Side-chain replacements in a minibinder against a Holliday junction resolvase

An arginine on a loop of the target, a Holliday junction resolvase, marks the site considered here. Charged and polar residues surround it, on that loop and on a neighboring helix. The binder is a helical protein of 64 residues. Every structure and effect on binding below is a computed estimate, and none has been measured.

Target sequence: MQTKNKTRSQIGRMSRNKGKIGEREVAHMFIDNGFPDAHRSAQCRGNSKDGEADVAGVPGIHIEVKRVEKLNLELAMQQAVRDSELQKDGKPTVIHRKNGGDWLVTMKFEDWMELFKKWADG

Starting binder sequence: SLTIYERVKLAMERFSRESGSPDEAIARLLAWVKEQAAKSDEPDEWLEGFDTVVYGYKVRLAAQ

In silico complex, binder last:
């Protein structure tokens, strides 16, 4: 009886696929909401470049995606801030969920307030 | 240089202009992407680019 059903290449592809499922889901949500150029940043290497957002093609925000059961949100936001400053690609934004939960969006209060003012004014 | 996503997106735009229907454009893109994947060290990223670009294309069409 064979106890291994997968090659090393198949296992690597499955790990990359699981790691990118949340990012693809978020990219599709942005596409559905009027950002048709949204896509996963790490398409050609399996890894993003240093500081690269997890989802690109959404002007004005630097997106980090966390699909995890236990999230240290403060550390995730610190990473997003550092990476957004490196990339100069927008307001640091962590988009996150647990399995079975809603997608949540976390950003700095000052950034959220800027957006809220525009919405409230219109 | 262009990323795989950007190359697939440009190809989608070309096939959309050249093809008589969205289904034909998508079929031609798939054939072209398979050719690119076959000569690439990163064939999964070409297929991922295809999926993402086609998803956006279909959403854009539905919005017209």
């Amino acid at each position: 009886m064979q106890t291994k059903n997968k090659t090393r290449s198949q296992i690597g592809r499955m790990s990359r696929n699981k790691g990118k499922i949340g990012e693809r889901e978020v990219a599709h949500m942005f596409i559905d909401n009027g950002f048709p150029d949204a896509h996963r940043s790490a398409q050609c290497r399996g890894n993003s470049k240093d500081g690269e957002a997890d989802v690109a093609g959404v002007p004005g925000i630097h997106i980090e995606v966390k699909r995890v059961e236990k999230l240290n949100l403060e550390l995730a936001m610190q990473q997003a801030v550092r990476d957004s400053e490196l990339q100069k690609d927008g307001k640091p934004t962590v988009i996150h969920r647990k399995n079975g939960g809603d997608w949540l969006v976390t950003m700095k209060f000052e950034d959220w307030m800027e957006l809220f003012k525009k919405w409230a004014d219109g | 240089s262009l990323t795989i996503y950007e190359r697939v997106k440009l190809a989608m735009e070309r096939f959309s202009r050249e093809s008589g229907s969205p289904d034909e454009a998508i079929a031609r893109l798939l054939a072209w992407v398979k050719e690119q994947a076959a000569k690439s060290d990163e064939p999964d990223e070409w297929l991922e680019g295809f999926d993402t670009v086609v998803y956006g294309y279909k959403v854009r069409l539905a919005a017209q």

The arginine is the target's Arg40. The binder's third helix meets it and reaches the target's helix from Lys20 to Asp32, while the binder's first helix lies against the loop. Each mutant is compared with the template, the best design so far.

(1) It would seem that replacing aspartate 44 with glutamate and glutamate 45 with proline, both in the binder's third helix, leaves predicted affinity where it was. Glu44 forms a salt bridge with the target's Lys20, where aspartate had no steady contact, but Pro45 loses most of the packing against the target's Gln43. The effects may cancel, though neither is tested alone. The template stays.

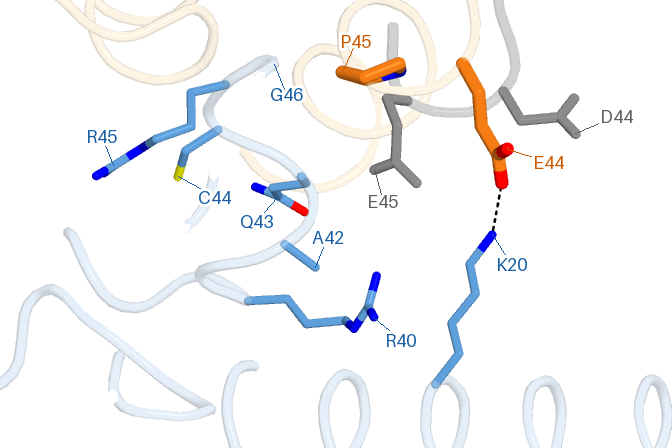
Aspartate 44 to glutamate and glutamate 45 to proline near the target's Lys20 and Gln43, with old side chains gray, new ones orange and target residues blue. Throughout, dashed lines are the polar contacts of just the one model drawn; some don't hold up in repeat predictions, and the text doesn't count them.

(2) In silico, the affinity of the glutamate 42 to phenylalanine mutant is on par with the template's. This binder loop residue only grazed the target's Arg45 and Gly46, and now rests against Cys44 and Arg45. The added packing apparently brings little, and is not kept.

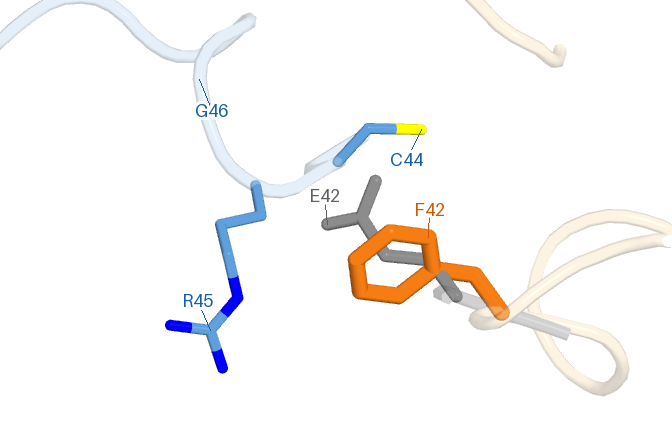
Glutamate 42 to phenylalanine beside the target's Cys44, Arg45 and Gly46.

(3) With tyrosine 5 changed to arginine in the first helix, affinity will probably decrease. The tyrosine lay against the target's His39 and Gln43 and made hydrogen bonds to Gln43 and the backbone of Asp37. The mutant cannot be placed reliably, which suggests that a flexible cation is a poor substitute for the ring and its hydroxyl.

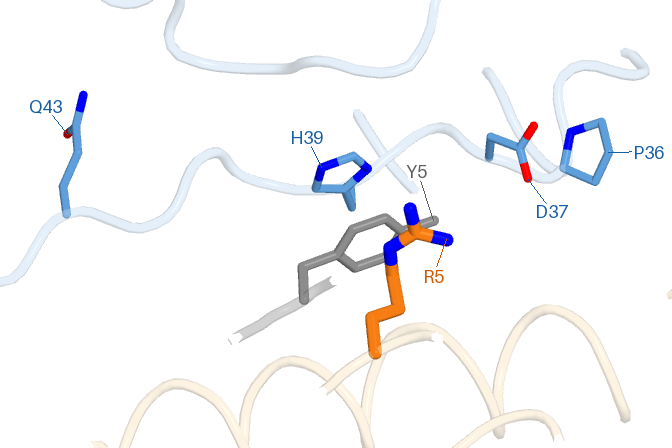
Tyrosine 5 to arginine near the target's Asp37, His39 and Gln43.

(4) Changing glutamate 48 to arginine in the third helix is predicted to lower affinity. The glutamate paired with the target's Lys20 and packed against Arg40. No trustworthy arrangement emerges for the mutant, plausibly because it brings a positive charge into an already positive patch.

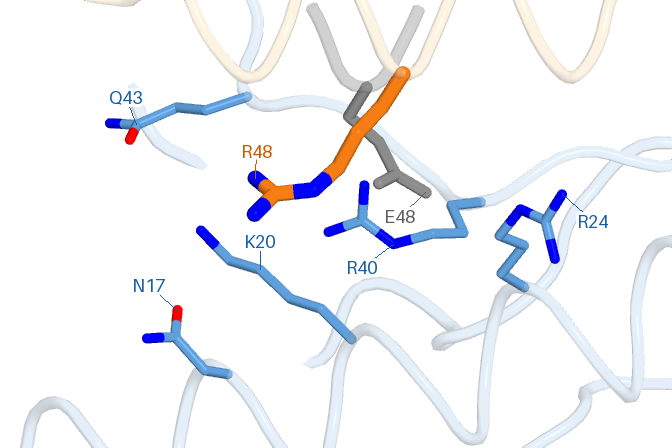
Glutamate 48 to arginine near the target's Lys20, Arg24 and Arg40.

(5) The isoleucine 4 to arginine mutant, altered in the first helix, matches the template in computed affinity. Isoleucine hardly reached the target's Cys44. Arginine hydrogen-bonds to the backbone of Ala42 but approaches the like charge of Arg45, while the binder's Glu45 gains salt bridges to Lys20 and Arg40. Repulsion may offset these gains, and the template stands.

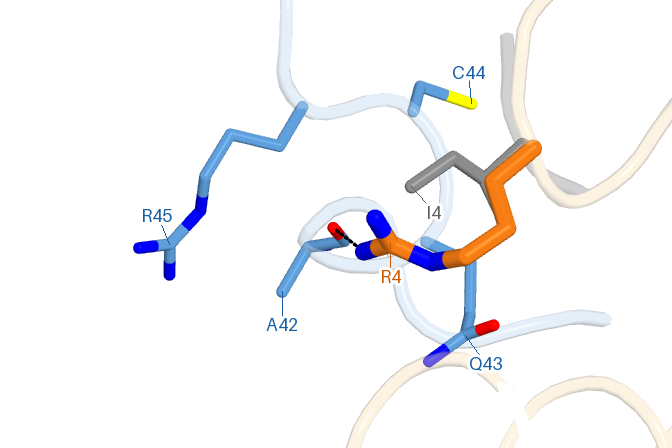
Isoleucine 4 to arginine beside the target's Ala42, Cys44 and Arg45.

(6) With glycine 49 changed to phenylalanine in the third helix, affinity will probably increase greatly. Glycine only brushed the target's Gln43, whereas the ring packs against Arg40 and Ala42. The binder shifts, its Asp41 packing and pairing with the target's Arg45 and its Glu45 pairing with Lys20. The ring likely fills vacant space, and removing a glycine may also steady the helix. This mutant becomes the template.

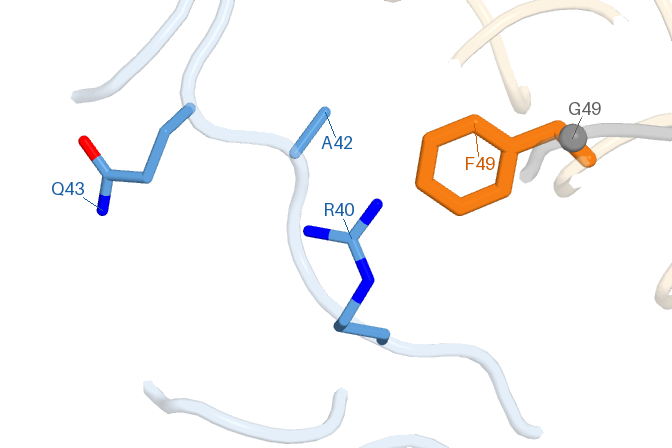
Glycine 49 to phenylalanine near the target's Arg40, Ala42 and Gln43.

(7) It would seem that changing threonine 52 to aspartate, one turn further along, leaves predicted affinity far lower. Threonine packed against the target's His39. Aspartate instead forms a salt bridge with Arg24 and a hydrogen bond with His28, and the binder's Asp41 loses its hold on Arg45. The new bonds may not repay the lost packing and the cost of stripping water from a carboxylate.

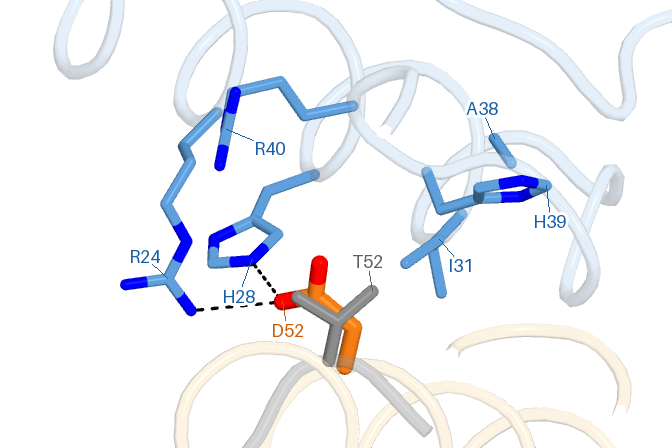
Threonine 52 to aspartate among the target's Arg24, His28 and His39.

(8) In silico, affinity declines for the arginine 60 to glutamate mutant, altered near the end of the third helix. Packing against the target's Pro36 survives, but the salt bridge to Asp37 goes, as does the packing of the binder's Asp41 on Arg45. A carboxylate near the target's Asp37 is presumably repelled.

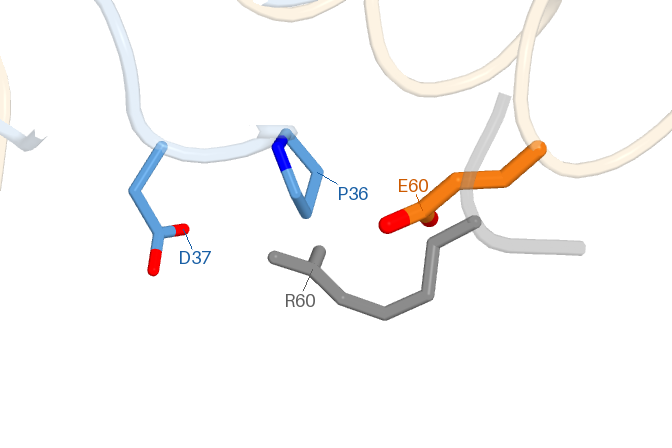
Arginine 60 to glutamate beside the target's Pro36 and Asp37.

(9) With lysine 9 changed to leucine in the first helix, affinity will probably fall. Lysine formed a salt bridge with the target's Asp37, while leucine finds no lasting partner. The binder's Asp41 also parts from the target's Arg45, so the cause need not be local.

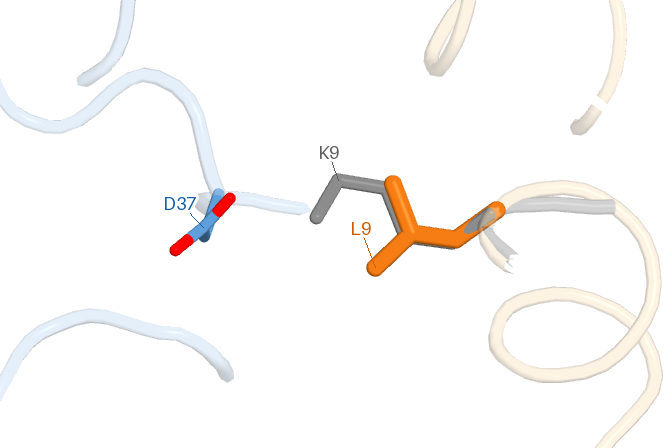
Lysine 9 to leucine near the target's Asp37.

(10) Changing valine 8 to isoleucine in the first helix and aspartate 51 to glutamate in the third is predicted to raise affinity. Neither residue at position 8 touches the target consistently. The longer Glu51 reaches the target's His28 for a hydrogen bond that aspartate lacked. That bond may help, but the credit cannot be divided, and both replacements enter the template.

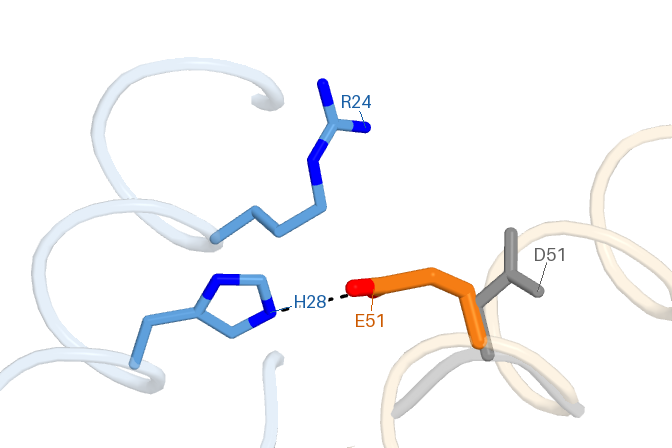
Aspartate 51 to glutamate near the target's Arg24 and His28.

(11) The tyrosine 55 to arginine mutant, altered in the third helix, improves on the template in computed affinity. Arginine keeps the packing against the target's His28 and Ile31, and turns a hydrogen bond with Asp32 into a salt bridge. The binder's Thr52 now packs against His28 and takes over the hydrogen bond from Glu51. A long side chain with a positive tip appears to suit this nonpolar patch with its acidic edge. This mutant becomes the template.

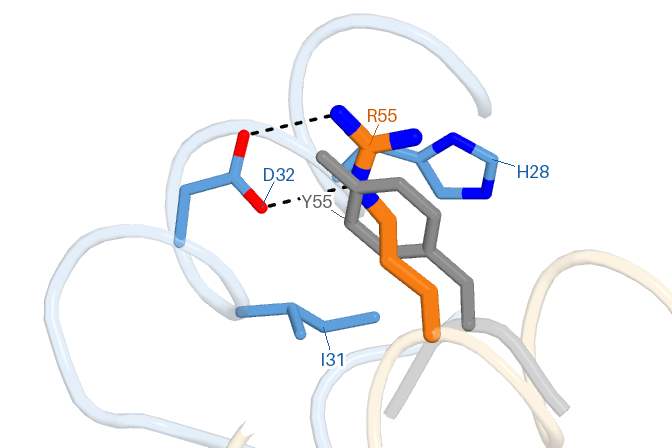
Tyrosine 55 to arginine against the target's His28, Ile31 and Asp32.

(12) With glutamate 42 changed to glutamine, affinity will probably stay put. Both side chains merely skim the target's Gln43 and Arg45, so charge at this loop position seems to matter little. The template is retained.

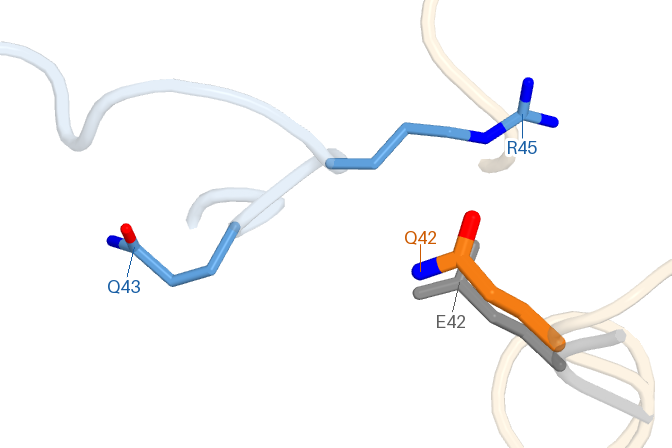
Glutamate 42 to glutamine near the target's Gln43 and Arg45.

(13) It would seem that changing phenylalanine 49 to isoleucine leaves modelled affinity lower. Isoleucine rests against the target's Gln43 instead of Arg40 and Ala42. The binder's Thr3 gains packing on Cys44 and its Thr52 a hydrogen bond to Gln43, apparently without compensating. Greasiness alone seems insufficient here, and the ring's reach and flat face probably count.

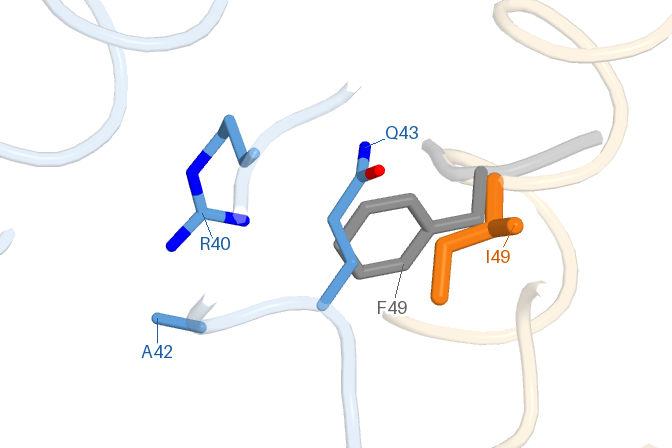
Phenylalanine 49 to isoleucine near the target's Arg40, Ala42 and Gln43.

(14) In silico, the arginine 60 to tyrosine mutant is level with the template in affinity. Tyrosine keeps the packing against the target's Pro36 and gives up the salt bridge to Asp37. The bridge thus looks dispensable when the replacement is uncharged. With no gain, Arg60 stays.

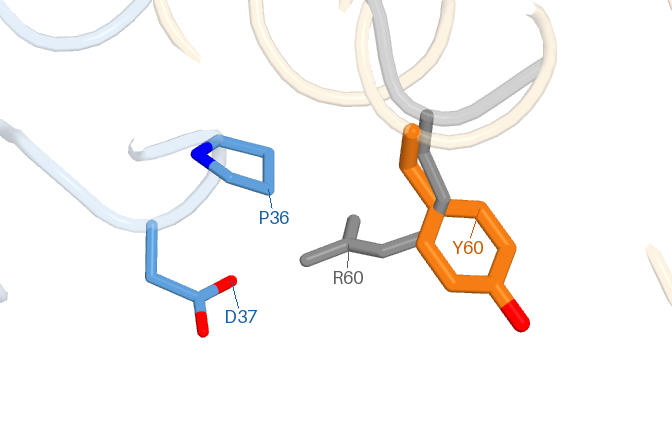
Arginine 60 to tyrosine beside the target's Pro36 and Asp37.

(15) With glutamate 48 changed to arginine in the present template, affinity will probably drop steeply. The glutamate by now packs against the target's Arg24 and pairs with Arg40. Again the mutant has no dependable placement, consistent with repulsion by these two arginines.

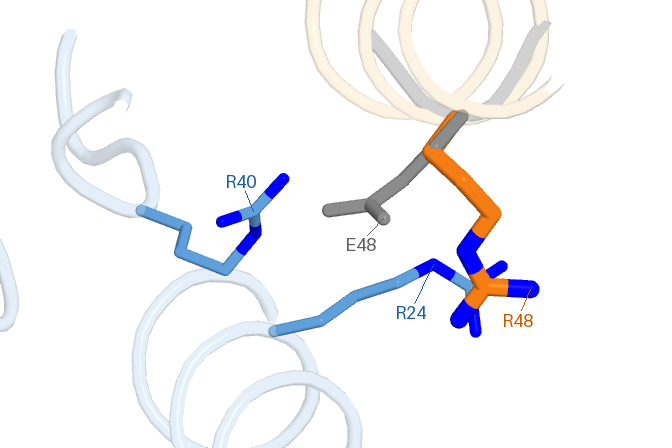
Glutamate 48 to arginine, laid onto the template's pose, near the target's Arg24 and Arg40.

(16) Changing lysine 9 to isoleucine would seem to leave predicted affinity unchanged. The salt bridge to the target's Asp37 disappears with no steady contact in its place, while the binder's Val59 gains packing on Pro36. Leucine lost the same bridge and fared worse in an earlier template, so the bridge alone cannot explain both results. Lys9 is kept.

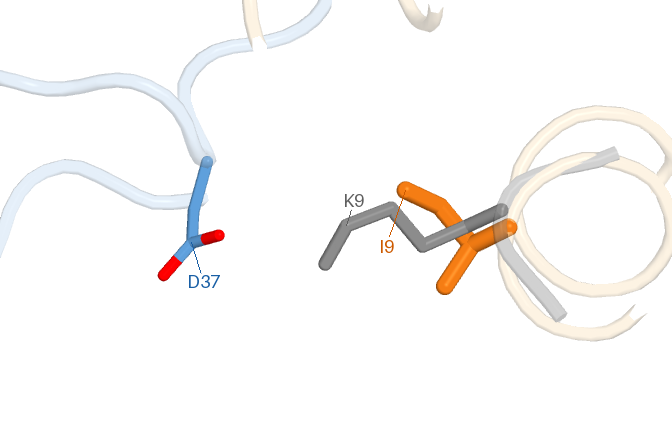
Lysine 9 to isoleucine near the target's Asp37.

(17) The arginine 60 to leucine mutant equals the template in computed affinity, and is not adopted. Like tyrosine, leucine packs against the target's Pro36 without pairing with Asp37. The earlier penalty for glutamate therefore more likely reflects its negative charge than the missing bridge.

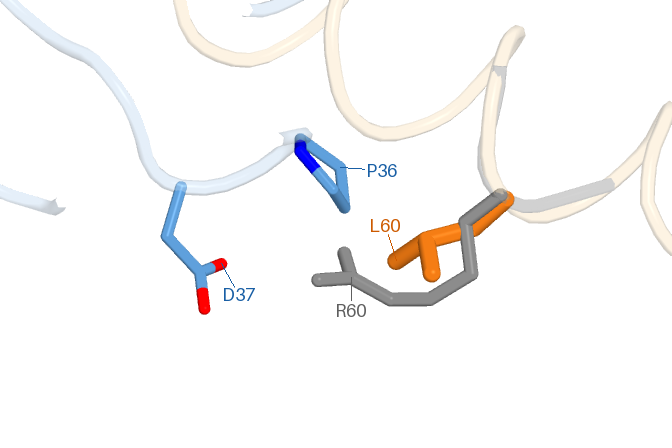
Arginine 60 to leucine beside the target's Pro36 and Asp37.

The best design overall is mutant 11, which carries valine 8 to isoleucine, glycine 49 to phenylalanine, aspartate 51 to glutamate and tyrosine 55 to arginine. Its interface is modelled with confidence, and its predicted affinity is far above that of the starting binder.

Final binder sequence: SLTIYERIKLAMERFSRESGSPDEAIARLLAWVKEQAAKSDEPDEWLEFFETVVRGYKVRLAAQ

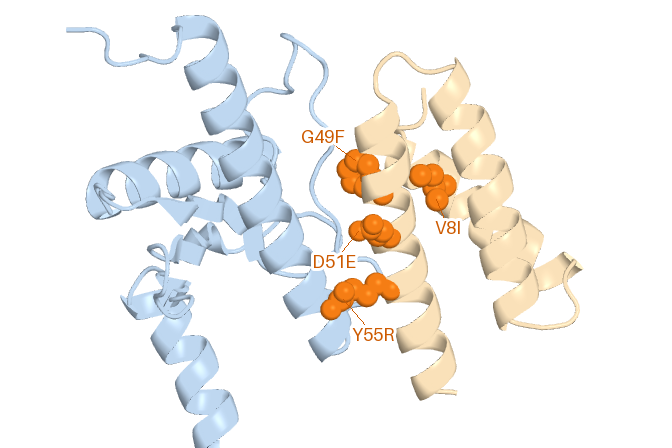
The final complex, with the target pale blue, the binder pale orange and side chains that differ from the start as orange spheres.

Against this target, the predictions favor an aromatic ring at binder position 49, lying on Arg40 and Ala42, with acidic side chains nearby. Glu48 appears especially important, and in the final model the binder's Asp41, Glu45, Glu48 and Glu51 together pair with the target's Lys20, Arg24, Arg40 and Arg45. The predictions also favor tyrosine at 5 and threonine at 52, both against the target's His39, and arginine at 55, spanning His28, Ile31 and Asp32. Position 60 accepts a positive or uncharged side chain that packs on the target's Pro36, position 9 gives mixed evidence, and positions 4 and 42 tolerate the replacements tried. The choices to avoid, by the same predictions, are arginine at 5 or 48, an acid at 52 or 60, and glycine or isoleucine in place of the ring at 49.